# Side-chain substitutions in a minibinder against a Streptomyces STAS domain-containing protein

The target is a STAS domain-containing protein from Streptomyces.

Target sequence: MNISTFVVGYTAAIFPHGDIDHEALPALRAASDALPPDVRTVTWAMDQVPFMDTTALHLLHEQRTAARHRGRTLFVRGLRPQHHRLLTVAASVSPTMDFLALNRCR

Starting binder sequence: MLSPEEHARNMINYFRAAIEELSSPELTVEEKKELAEDLEELIKEYLRYMRRKGYDVEEVKELLRAIRAAKRAIARQ

All structures and binding effects here are computed estimates that experiments would have to confirm.

## 1. Y14R

Y14R, in the binder's first helix, pushes predicted binding downward. The tyrosine lies against target T54, L86, V89 and A90 and hydrogen-bonds to the backbone of L86 and A90. The mutant cannot be placed reliably, but a charge probably suits this largely nonpolar patch poorly. The starting sequence remains the working design.

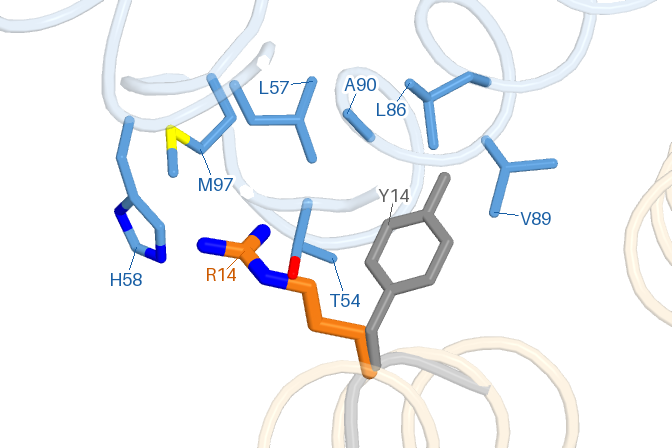
Y14R laid onto the earlier pose near target T54, L86, V89 and A90, with the old side chain gray, the new one orange and target residues blue. Dashes in these pictures mark polar contacts in a single prediction; a bond that most other predictions lack is treated as absent in the text.

## 2. E45T

Applied to the binder's second helix, E45T is predicted to be detrimental to binding. The glutamate touches target Q82 and forms a salt bridge with R85. The mutant's pose is uncertain, though a short, neutral threonine could not maintain that charge pair. E45 stays.

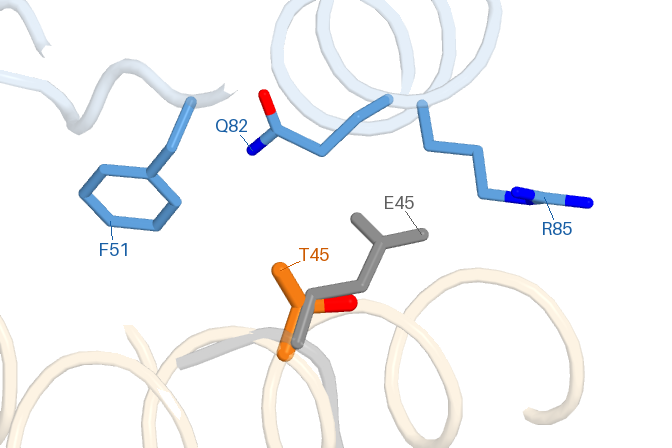
E45T with target F51, Q82 and R85.

## 3. L42W

Against the working design, L42W is predicted to make a far poorer binder. This second-helix leucine nestles among target Q82, R85, L86 and V89. No dependable pose emerges for tryptophan, whose double ring may be too large for the space. The mutant is dropped.

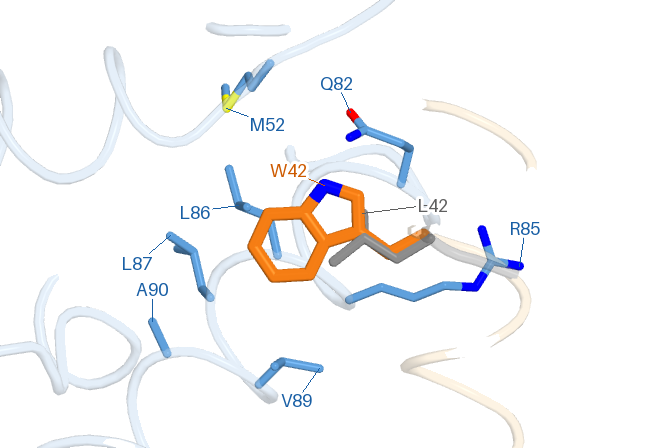
L42W overlaid on the earlier pose, near target Q82, R85, L86 and V89.

## 4. L42E

Carrying L42E, the binder is expected to form a much weaker interaction than the working design does. Again the placement is unreliable. Glutamate might seem a partner for target R85, but it would also bring a charge beside nonpolar L86 and V89, where shedding water is probably costly. L42 stays.

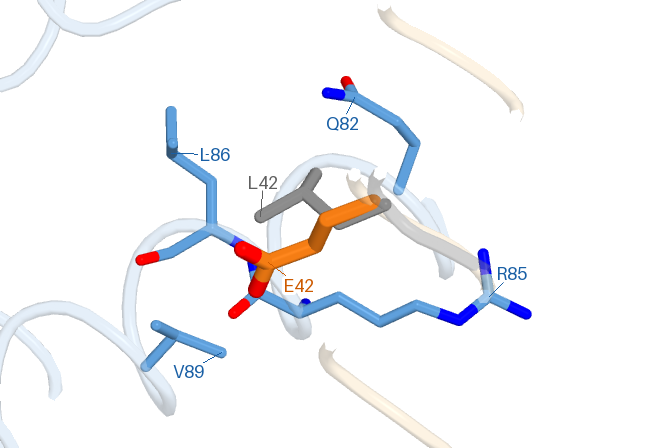
L42E overlaid on the earlier pose, with target Q82, R85, L86 and V89.

## 5. L39V

The predicted consequence of L39V, in the second helix, is greatly strengthened binding. Both side chains touch target V89, so the contacts alone do not explain the gain. The shorter valine may let the helix settle more comfortably against the target. This mutant becomes the working design.

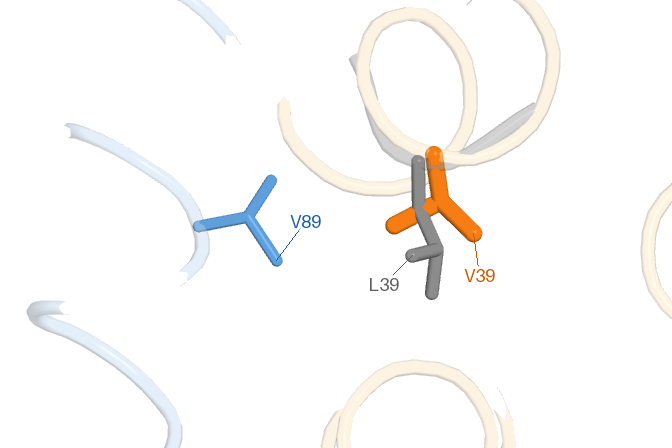
L39V beside target V89.

## 6. E41R

When E41R is introduced into the second helix, the modelled complex is weaker. Glutamate rests against target R85, and arginine keeps that contact while bringing two positive charges close together. Repulsion is the likely cost, and E41 is retained.

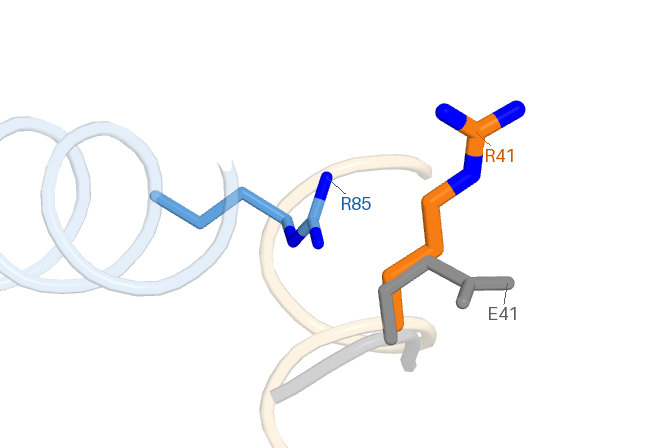
E41R beside target R85.

## 7. L42I

L42I pushes computed binding sharply downward. In the working design, leucine reaches target R85, L86 and V89, whereas isoleucine reaches only L86. The two are equal in size and similarly nonpolar, but isoleucine branches closer to the backbone, which suggests that shape matters here as well as chemistry. Leucine is kept.

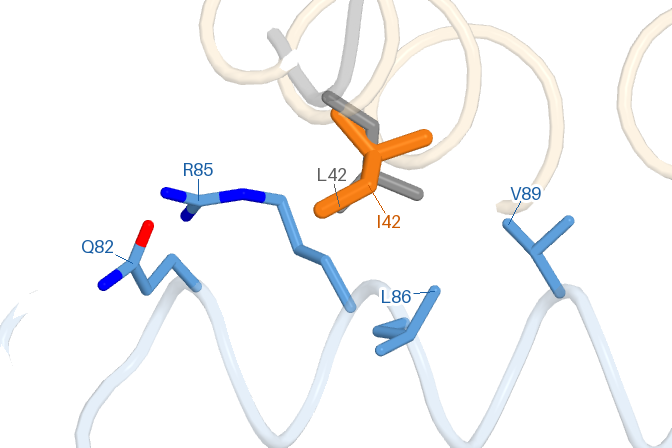
L42I among target Q82, R85, L86 and V89.

## 8. E21L

Applied to the first helix, E21L is predicted to benefit binding. Glutamate only grazes target S92, while leucine sits against it. An uncharged side chain probably covers this spot at a lower cost in lost hydration. E21L joins L39V in the working design.

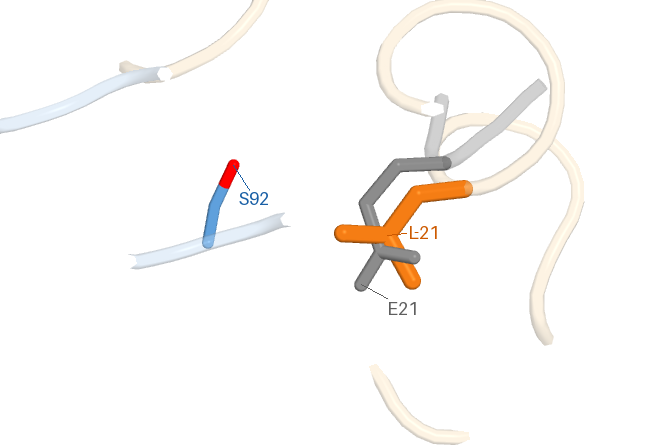
E21L beside target S92.

## 9. M11E

Compared with the working design, M11E in the first helix is predicted to leave binding about the same. Methionine contacts target D53, T54 and L86. Glutamate gives up L86 and puts its negative charge near that of D53, but hydrogen-bonds to both the side chain and backbone of T54.

Elsewhere, binder Y14 gains a hydrogen bond to the backbone of target A90, and binder A17 loses touch with target V93. These gains and losses plausibly cancel. M11 stays.

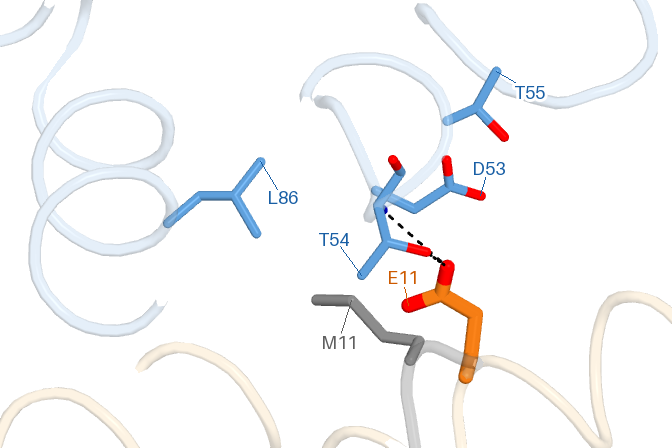
M11E with target D53, T54, T55 and L86.

## 10. Y46I

With Y46I in its second helix, the binder forms a far weaker predicted interaction than the working design. Both residues touch target F51, but binder M11 loses its contact with target L86 in the mutant. A flat ring may meet F51 in a way isoleucine cannot, helping to seat the rest of the binder. Y46 is retained.

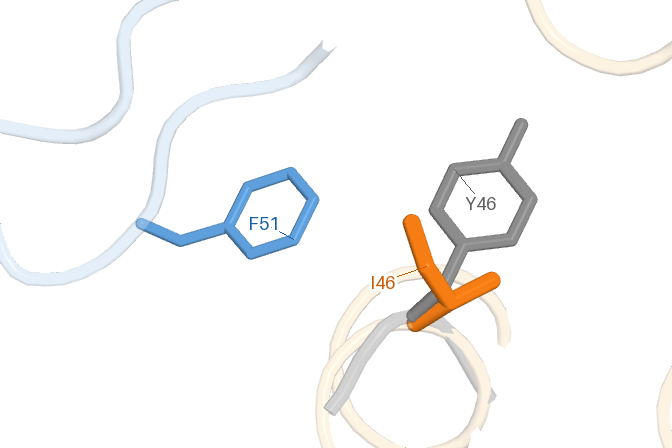
Y46I beside target F51.

## 11. Y14L

The computed consequence of Y14L is strengthened binding. In the working design, tyrosine touches target T54, A90 and V93, without the backbone hydrogen bonds it makes in the starting complex. Leucine trades T54 for V89, so all its partners are nonpolar. Together with Y14R, this suggests that the position rewards hydrophobic fit. Y14L is carried forward.

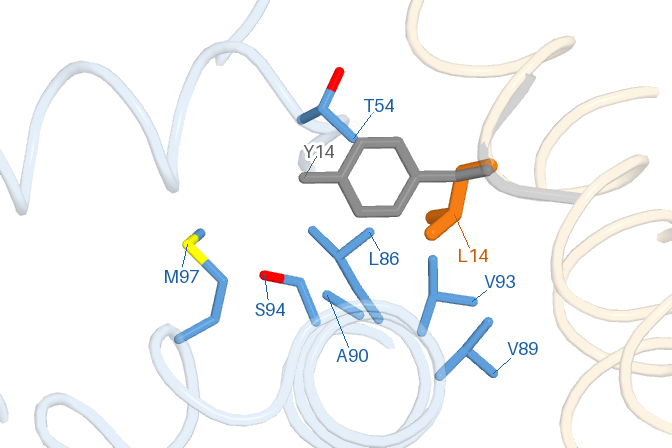
Y14L near target T54, V89, A90 and V93.

## 12. R52K

When R52K is introduced into the second helix, the complex is predicted to be about as tight as before. Lysine preserves arginine's salt bridge with target D19, so either positive group seems to serve. The working design keeps R52.

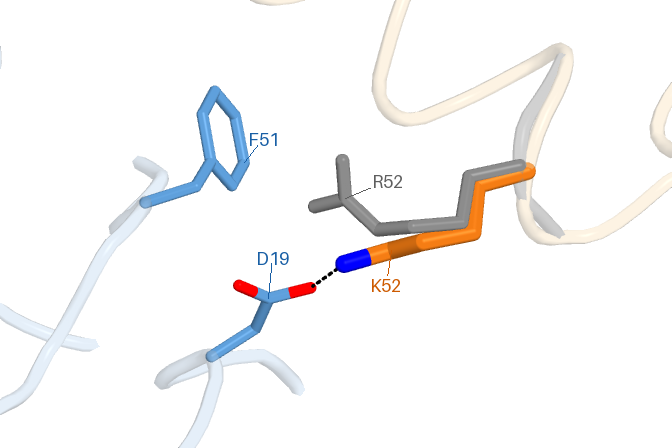
R52K with target D19 and F51.

## 13. L21F

L21F leaves predicted binding basically where it is. Phenylalanine leans on target S92 as leucine does, and its larger surface finds no additional partner. L21 stays.

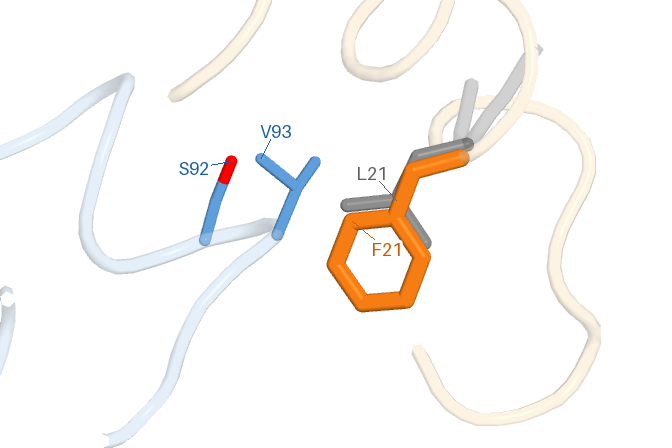
L21F with target S92 and V93.

## 14. N10S

Applied to the first helix, N10S is predicted to be roughly neutral for binding. Asparagine just brushes target T54, while serine hydrogen-bonds to it. Such a bond may merely replace one to water, yielding little net benefit. The substitution is not adopted.

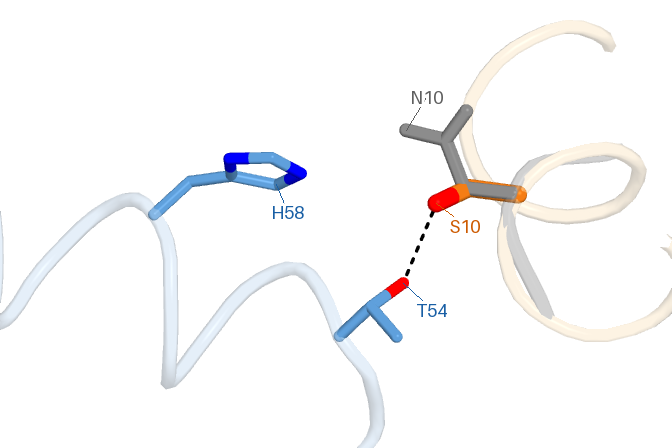
N10S with target T54 and H58.

## 15. L35F

Against the working design, L35F in the second helix is predicted to give an essentially unchanged binder. Leucine touches target S92, and phenylalanine reaches V89 as well. The added contact apparently contributes little, and L35 remains.

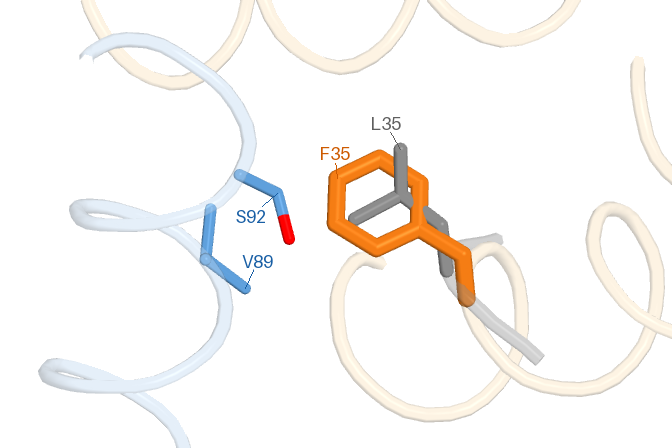
L35F with target V89 and S92.

## 16. L42R

Carrying L42R, the binder is predicted to hold the target far more weakly than the working design does. Leucine fits against target R85, L86 and V89, while the arginine mutant has no trustworthy pose. A long, positive side chain is probably unwelcome between another arginine and two nonpolar residues. L42 is kept.

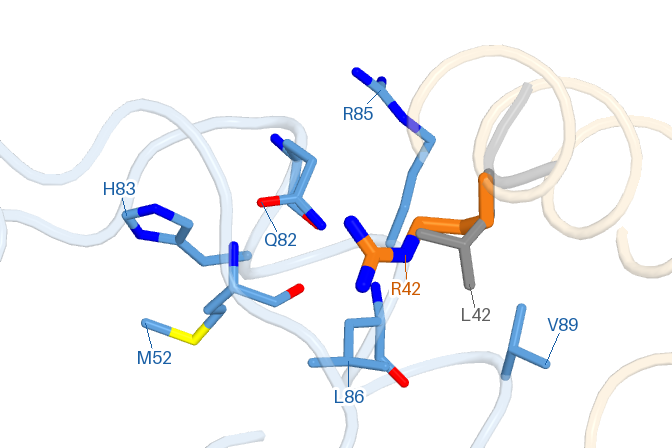
L42R overlaid on the earlier pose, near target Q82, R85, L86 and V89.

## The best design and what the target favors

The best design of the series combines L39V, E21L and Y14L. It is predicted to bind far better than the start, and its interface is modelled with confidence.

Final binder sequence: MLSPEEHARNMINLFRAAIELLSSPELTVEEKKELAEDVEELIKEYLRYMRRKGYDVEEVKELLRAIRAAKRAIARQ

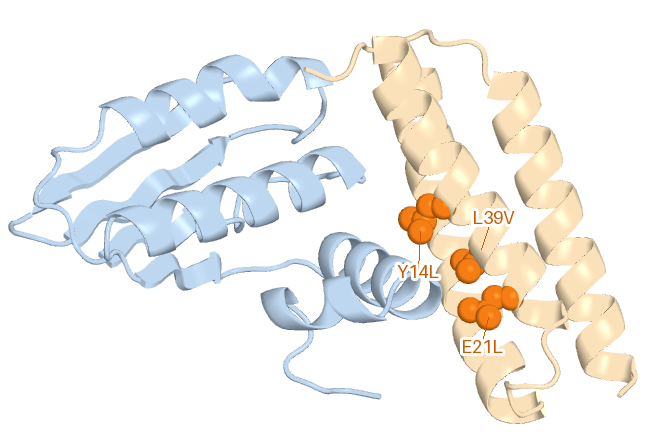
The whole final complex, with the target pale blue, the binder pale orange and the side chains that differ from the start as orange spheres.

The predictions favor well-fitted nonpolar side chains along the target's helical stretch from R85 to V93. On the binder, that means leucine at 14, valine at 39 and, above all, leucine at 42, where bulkier, charged and differently branched replacements all fare far worse. Binder positions 21 and 35, beside target S92, accept either leucine or phenylalanine. Against target F51, tyrosine at binder position 46 is strongly preferred to isoleucine.

Around this core, the predictions favor complementary charges. Binder E41 and E45 suit target R85, and either arginine or lysine at binder position 52 pairs with target D19. In the final model, binder K53 also forms salt bridges with target D21 and E23, while binder Y49 and H7 hydrogen-bond to target D21 and T55 respectively, though no mutant tests these three positions. Binder positions 10 and 11 tolerate the polar substitutions tried.

The predictions argue against putting charge at binder positions 14 or 42, facing target R85 with another arginine, or removing its salt-bridge partner. An extra contact or hydrogen bond alone does not ensure better predicted binding; the gains come from modest aliphatic side chains that appear to fit their sites.